# Substitutions in a minibinder against a DUF2889 domain-containing protein

The target was a DUF2889 domain-containing protein from Eubacteriales.

Target sequence: MYLFNRSISVNVHSQDLKILRVEGIFIDTHHELCLTLEVDIETYRIVSAQGELRRSPHSDCQETQERIQNLVGINLKKNVRKQILAAVGLKNGCTHITDLTLECVKGVMQATYQLMHKTMEAEQVDELVNQFLAGSCLHYQQH

Starting binder sequence: QNFFSKLSPSTIKFFFLFMKALKKAMKAAKKKGFPPMSPDEVLDANFDDFLDFLDKALEEEEEQ

Co-folded model of the target and the binder:
Amino acid sequence: MYLFNRSISVNVHSQDLKILRVEGIFIDTHHELCLTLEVDIETYRIVSAQGELRRSPHSDCQETQERIQNLVGINLKKNVRKQILAAVGLKNGCTHITDLTLECVKGVMQATYQLMHKTMEAEQVDELVNQFLAGSCLHYQQH
Amino acid sequence: QNFFSKLSPSTIKFFFLFMKALKKAMKAAKKKGFPPMSPDEVLDANFDDFLDFLDKALEEEEEQ
Repeated sequence: MYLFNRSISVNVHSQDLKILRVEGIFIDTHHELCLTLEVDIETYRIVSAQGELRRSPHSDCQETQERIQNLVGINLKKNVRKQILAAVGLKNGCTHITDLTLECVKGVMQATYQLMHKTMEAEQVDELVNQFLAGSCLHYQQH
Repeated sequence: QNFFSKLSPSTIKFFFLFMKALKKAMKAAKKKGFPPMSPDEVLDANFDDFLDFLDKALEEEEEQ
């Protein structure tokens, strides 16, 4: 007899290389929830967030379901863990929604590396990193 | 036109800081005794260090 299970899955894809679509699913013995995020590749902001809590033993996760829209506008380029905790976590939030959201952001970062790798030559990626480590930074000329 | 010419300056800077943080997370994983890992494996297994390095790099950029 199985006593406990937990499965977390994250899918990140893009049809147009403008939006990263993130689909997260959290299913365990006591919870079933899903989360769909859309991230703008030009800004790395969450521009859409939708979620559904299908099964939960506690009302605090049900109340936090309404907070999922607070993820919209989060800038993944700024203290992302802190912003997610403020939006769906902390004392009035849900740890399971928070955990799934953090897994989705991890998926975005892994997809970001893959995006760079697939659209840039390996030498370009290595050169960027080597310039940074050698104390040199790429300058963006503003004039 | 290469990929960089199509990105905003802010996004290009983010990619540089991203790669800086990832390299630091790879070094930190090695110091912790992790087996040799690819960048994807580091982003999975040592994600917390990656985010910490990324947050620090972003804070330093804001100070400039």

All structures and binding outcomes below were predicted by computation, and none was measured.

1. The first candidate was L58T, in binder helix 4, where leucine lay against target K77. Tighter binding was computed for it. Threonine hydrogen-bonded to the backbone of target K77 and touched target K78, while binder T11 gained a hydrogen bond to the backbone of target I41 and binder L54 reached target K77. A small polar side chain probably suited this loop because it could pair with exposed backbone. L58T was carried forward.

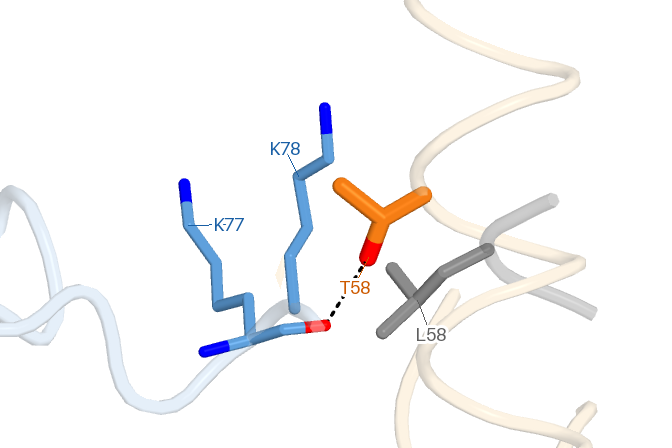
L58T beside target K77 and K78, with the old side chain gray, the new one orange and target residues blue. Each close-up shows one of several predicted models, with close polar atoms joined by dashes; a bond that most other predictions lack is treated as absent in the text.

2. K23M replaced a helix 2 lysine that had no steady partner on the target. Predicted engagement persisted about unchanged from the best design so far. Methionine and binder K20 both met target F132, but the added contact brought no evident benefit, and the substitution was dropped.

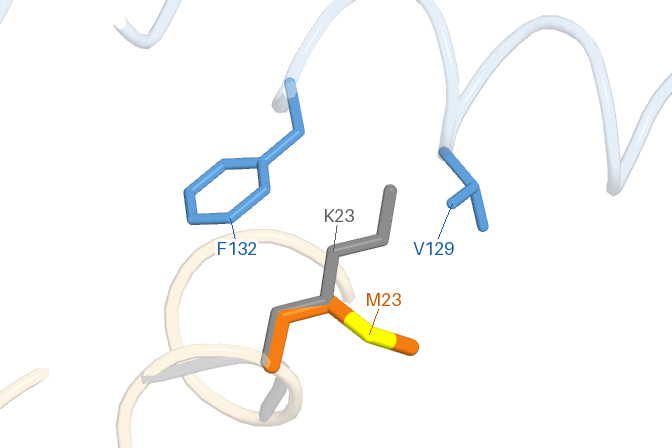
K23M near target V129 and F132, with the old binder overlaid on the new pose.

3. F47Y+D48F altered helix 4, where F47 rested on target V105, K106 and M109, and D48 formed a salt bridge with target R81. With this pair, modelled affinity fell sharply. Neither new residue held a steady contact, the binder shifted, and its F15 and F18 left target T112. The tyrosine hydroxyl may have fitted poorly in a largely nonpolar site, and phenylalanine could not replace the charge pairing. Their separate costs were unresolved, and neither was kept.

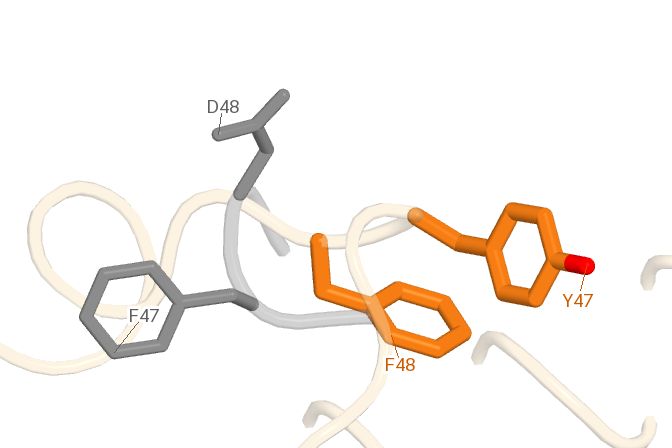
F47Y+D48F, with no target residue near enough to be drawn.

4. In L43T+D52E, the helix 3 leucine had touched target Q110 and Y113, and the helix 4 aspartate had paired with target R81. When the pair was applied, predicted binding went down steeply. T43 hydrogen-bonded to target Q110 but left Y113, and E52 had no stable partner. Binder F47 also lost target M109, and binder L51 lost target R81. Reduced nonpolar cover, the missing salt bridge or both could have been responsible. The candidate was set aside.

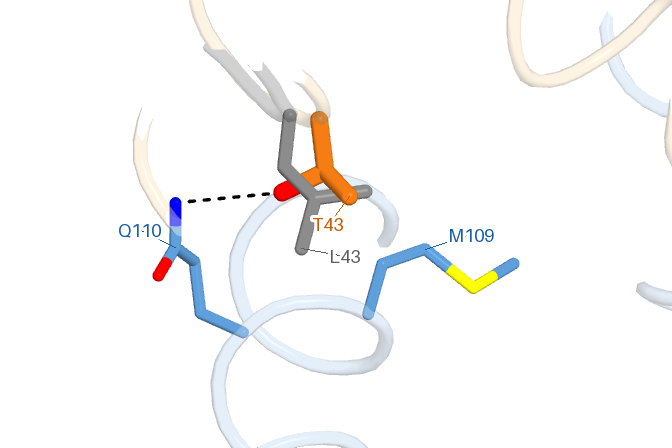
L43T with target M109 and Q110.

5. F3L+K56E changed a helix 1 phenylalanine that touched target L17 and a helix 4 lysine with no regular target contact. Computed binding was tighter. L3 still met target L17, E56 stayed free, and binder F4 gained target L128. The smaller leucine may have let helix 1 settle, or glutamate may have complemented the positive charge around target K77, K78 and R81. Neither effect was isolated, and both substitutions entered the best design so far.

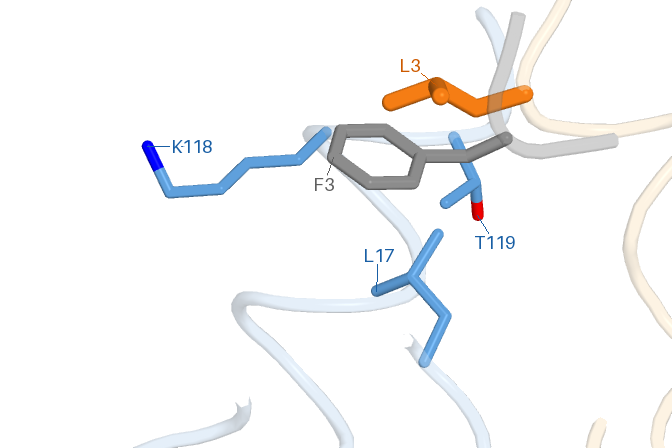
F3L with target L17, K118 and T119.

6. F16Y+D55L came next. F16, in helix 2, lay against target V129 and F132, while D55, in helix 4, touched target K78 and hydrogen-bonded to the backbone of target N79. Modelled engagement by this variant remained about the same. Tyrosine retained only target F132, and leucine only target K78. Binder D40 lost target Y113 and Q114, but gains elsewhere, including a hydrogen bond from binder D44 to target Q110, may have compensated. The pair was not retained.

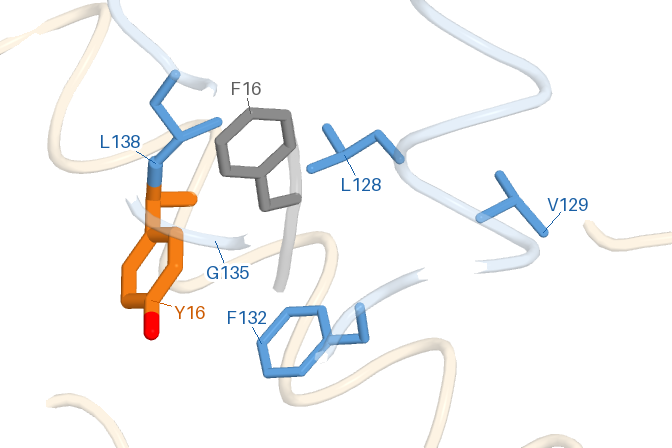
F16Y among target L128, V129, F132, G135 and L138.

7. Q1N shortened the binder's first residue, which had no lasting target contact. With Q1N, predicted affinity stayed roughly where it was. Asparagine found no partner either. Binder F4 left target L128 and binder D52 lost its salt bridge to target R81, suggesting that neither contact was essential. Q1 was kept.

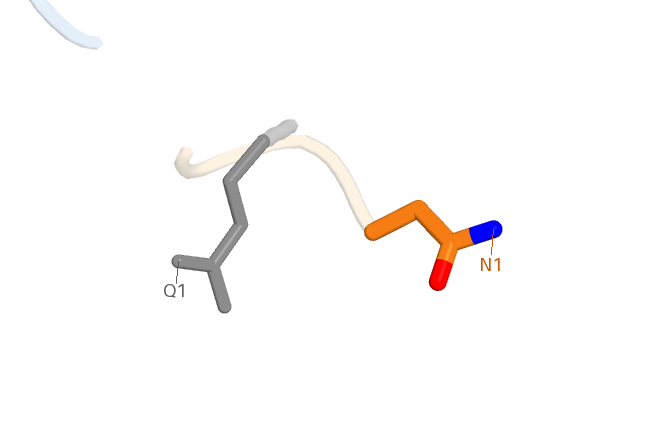
Q1N, with no target residue within drawing range.

8. F15E+F16L replaced adjacent helix 2 rings. F15 had covered target T112, L115 and M116, and F16 had met target V129 and F132. Once both were applied, computed binding went down greatly. E15 kept only target M116, L16 had no steady contact, and the binder moved. Putting a carboxylate on a mostly hydrophobic helix face was a likely cost, although this candidate did not separate the substitutions. Both were discarded.

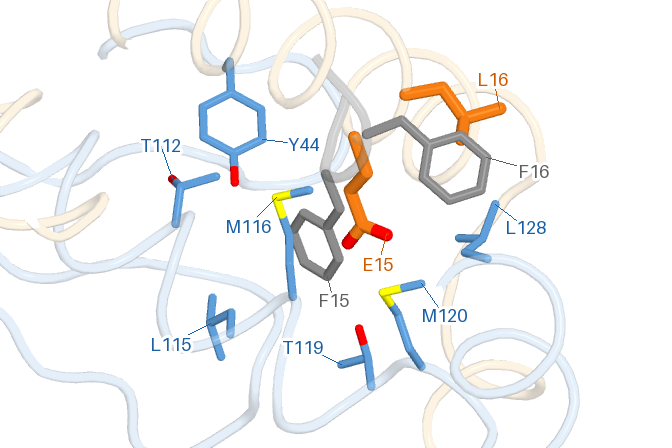
F15E+F16L with target residues including T112, L115, M116 and L128.

9. F16M+P39I changed the same F16, against target V129 and F132, along with the helix 3 proline that rested on target Y113. Weaker binding was computed. M16 made no consistent contact, whereas I39 stayed on target Y113. Binder D40 lost target Y113 and Q114, and binder L51 lost target R81. Lost packing at position 16 or a disturbance of helix 3 may have contributed. The best design so far stood.

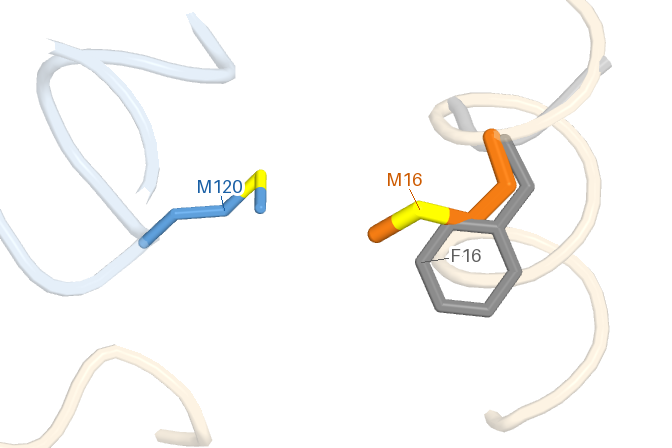
F16M near target M120.

10. F4R put a charged side chain in helix 1, where phenylalanine had touched target M120 and L128. Predicted engagement was essentially unchanged. Arginine lay along target T119 and hydrogen-bonded to target Q124, apparently trading nonpolar packing for contacts of similar worth. This candidate was not adopted.

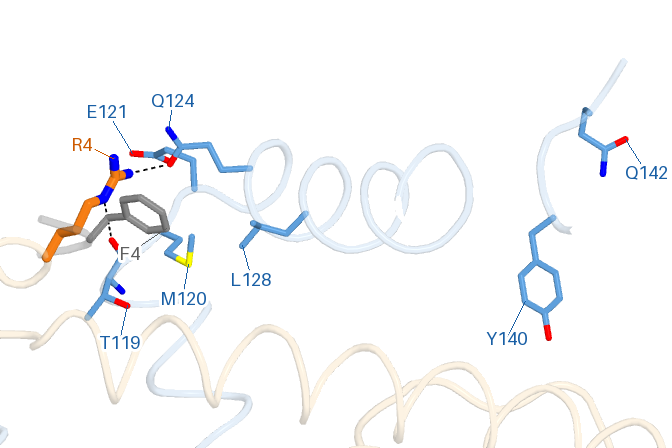
F4R with target residues including T119, M120, Q124 and L128.

11. L3I+F16L altered the binder's contacts with target L17 and with target V129 and F132, respectively. With these substitutions, expected affinity held about level. I3 only grazed target T119, while L16 settled against target L128 and F132. Position 16 thus seemed not to need an aromatic ring, which pointed to F15E as the main liability in candidate 8. Neither substitution was carried forward.

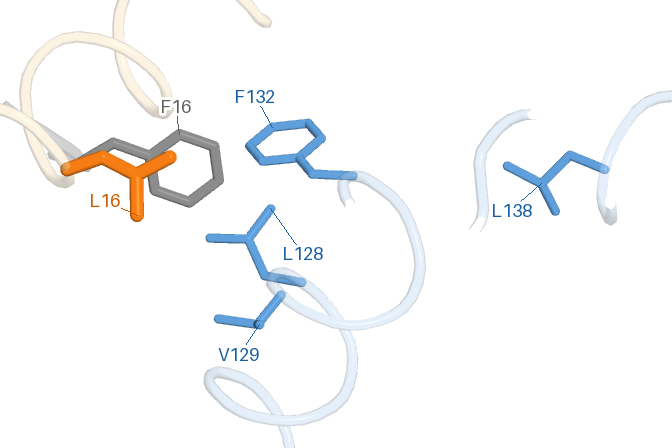
F16L with target L128, V129, F132 and L138.

12. F4R+D55T replaced F4, which lay on target M120 and L128, and D55, which met target K78 and the backbone of target N79. When they were applied together, modelled binding went up. R4 touched target T119, and T55 preserved both aspartate contacts, including the hydrogen bond. The binder shifted, its D44 hydrogen-bonding to target Q110 and its T58 resting on target K77, while some other contacts lapsed. Since F4R alone had been neutral, the gain probably came from D55T or the combination. Threonine may have helped by offering both a hydroxyl and a methyl group to the loop. This became the best design so far.

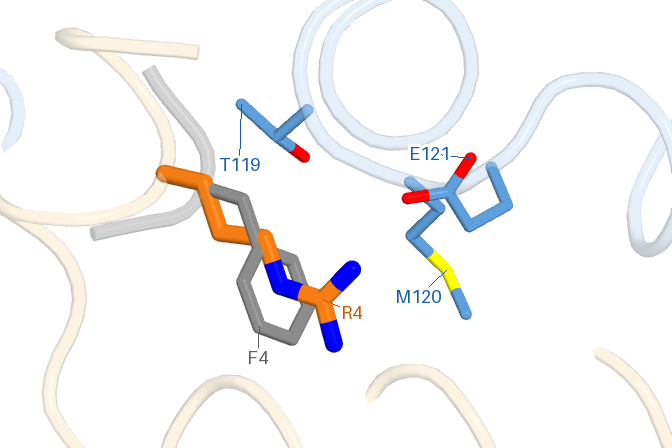
F4R beside target T119, M120 and E121, with the old binder overlaid on the new pose.

13. L22V+M26Q changed helix 2, where L22 now lay against target Y113 and L128, and M26 against target L128 and F132. Computed engagement waned markedly. V22 had no steady partner, Q26 merely brushed target L133, and the binder shifted, losing helix 1 contacts with target L17 and T119. Valine was plausibly too short, or glutamine too polar, for this hydrophobic patch. The pair was dropped.

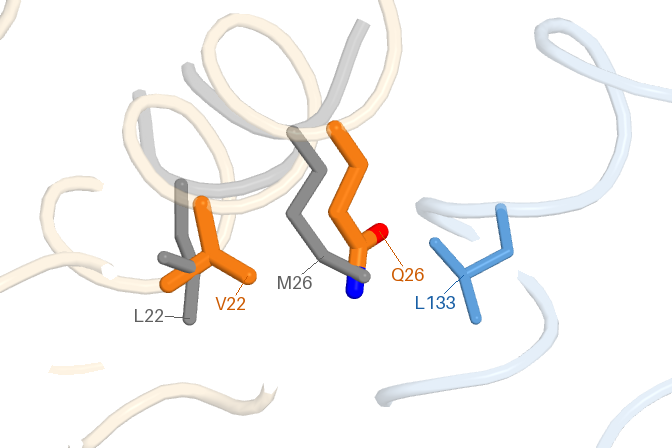
L22V+M26Q with target L133.

14. F18L+K23R also lay in helix 2. F18 had contacted target M109, T112, Y113 and M116, while K23 now touched target L128 and hydrogen-bonded to target Q131. With the pair, predicted affinity stayed about where it was. L18 kept target T112 and Y113, and R23 made no regular contact. Binder F47 left target M109, but binder F14 and L43 reached it, perhaps making up for the smaller residue at position 18. The best design so far was unchanged.

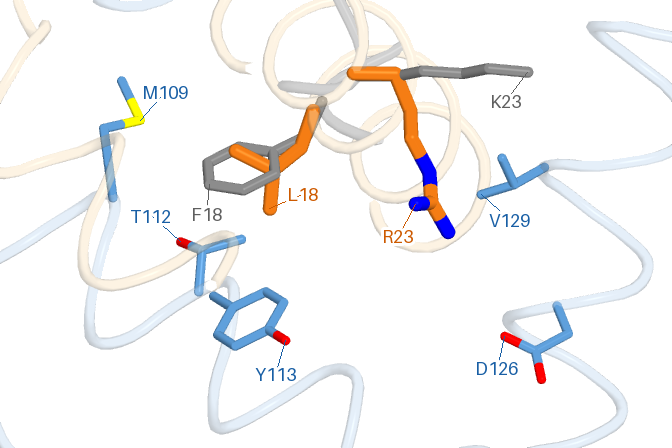
F18L+K23R with target M109, T112, Y113, D126 and V129.

15. F14V+F47Q replaced a helix 2 ring lying on target Y44 and K77, and the helix 4 ring lying on target V105, K106 and M109. On applying both, computed binding went far down. The binder took a different pose, in which V14 met target Y44, K77, M109 and T112, and Q47 scarcely reached target K106. Together with candidate 3, this suggested that F47 was an anchor, though it was never changed alone. The candidate was rejected.

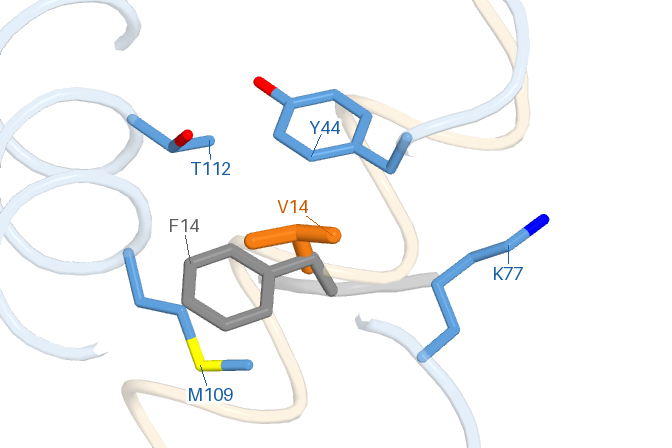
F14V with target Y44, K77, M109 and T112.

16. In F14H+F15E, F14 had touched target Y44 and K77, and F15 had spanned target T112, L115, M116 and M120. Much weaker binding was predicted. Histidine kept the partners of F14, but glutamate held only target M116, and binder L3 left target L17. As in candidate 8, charge on the hydrophobic face was a probable cause, although histidine may have added to the loss. Neither was kept.

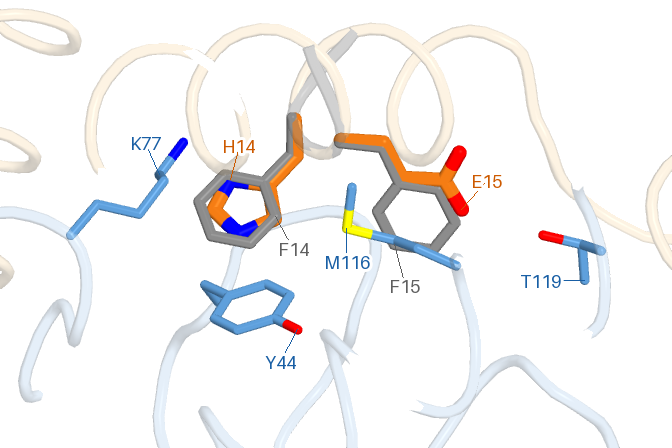
F14H+F15E with target Y44, K77, M116 and T119.

17. F14K changed only the ring that rested on target Y44 and K77. Modelled engagement by this variant waned. Lysine retained both partners and added a hydrogen bond to the backbone of target E42, so the contacts alone did not explain the result. A flexible cation may have packed less well than a ring, or been repelled by target K77. F14 stayed.

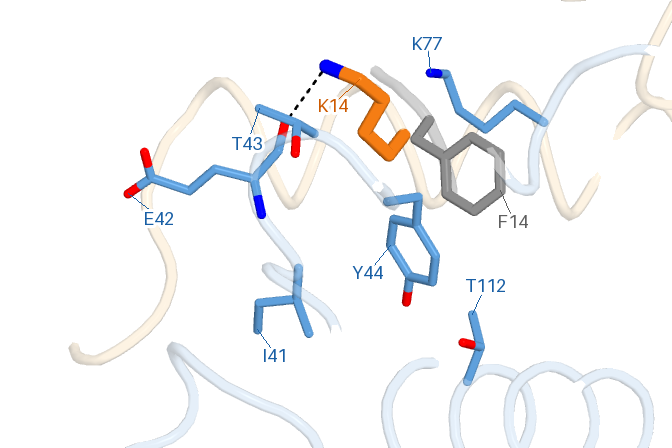
F14K with target residues including E42, Y44 and K77.

18. K30S shortened a helix 2 lysine that only skimmed target F132 and G135. With K30S, computed affinity was about the same. Serine touched target F132, and the long charged side chain seemed dispensable at this edge of the interface. The substitution was not adopted.

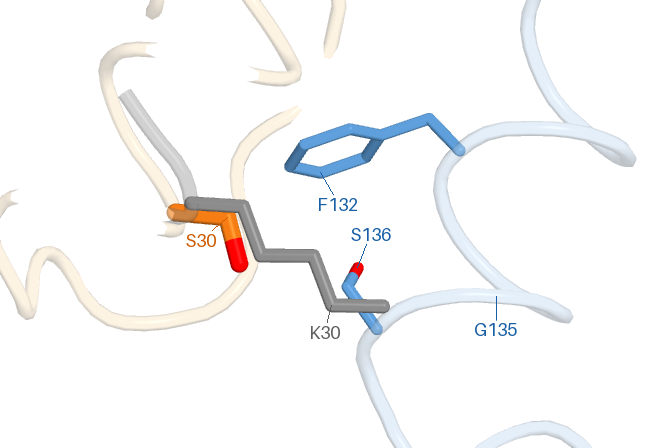
K30S beside target F132, G135 and S136.

19. L3I+M37P changed the helix 1 leucine on target L17 and a loop methionine that lightly touched target F132. When the pair was applied, predicted binding went down severely. The binder could not be placed reliably, so no new contacts could be read. L3I had been tolerated in candidate 11, on an earlier design, which cast suspicion on proline restricting the loop before helix 3. The pair was discarded.

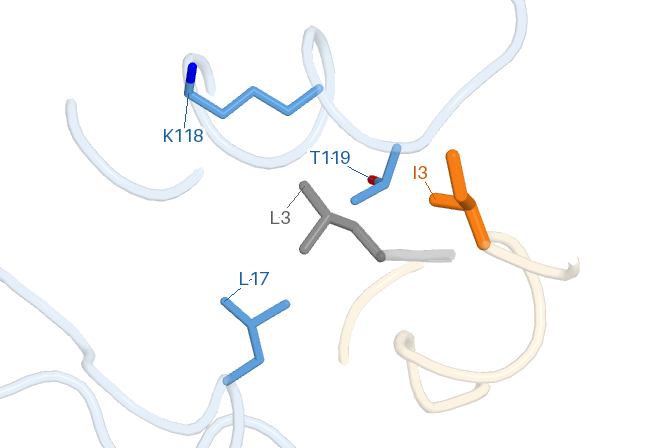
L3I near target L17, K118 and T119, with the variant overlaid on the earlier design's pose.

Candidate 12 was the best design overall, carrying F3L+F4R+D55T+K56E+L58T. Its predicted binding was far better than that of the starting binder, and its interface was modelled with confidence.

Final binder sequence: QNLRSKLSPSTIKFFFLFMKALKKAMKAAKKKGFPPMSPDEVLDANFDDFLDFLTEATEEEEEQ

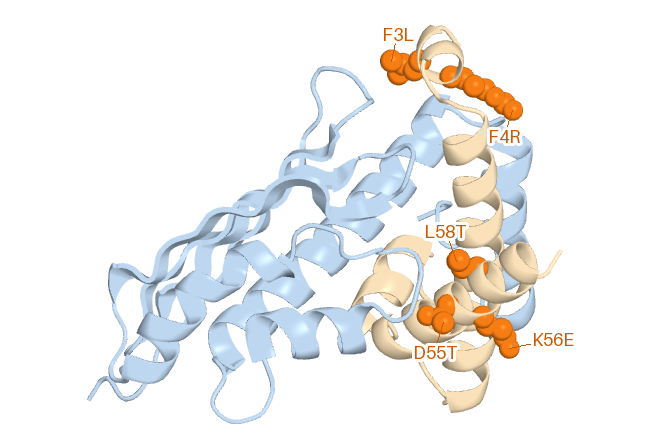
The final complex, with the target pale blue, the binder pale orange and the side chains that differ from the start as orange spheres.

The predictions favored a broad hydrophobic face on the binder: F14 against target Y44 and K77, F15 against target T112, L115, M116 and M120, and F47 against target V105, K106 and M109. They also favored nonpolar side chains with enough reach at binder positions 22 and 26, over target Y113, L128 and F132, and retaining binder L43 near target Q110 and binder D48 opposite target R81. Much of this evidence came from paired substitutions, so individual contributions remained uncertain. Along the target loop from K77 to N79, the preferred binder residues were threonines at 55 and 58, small and able to hydrogen-bond to backbone.

Binder positions 16 and 18 could accommodate leucine, and positions 1, 4, 23 and 30 tolerated the changes tried. The predictions argued against charge at binder positions 14 and 15, and, less directly, against added polarity at 47, shorter or more polar residues at 22, 26 and 43, and proline at 37. An extra contact or hydrogen bond did not by itself ensure tighter computed binding. The gains came from adjusting the binder's terminal helices while leaving its central hydrophobic residues in place.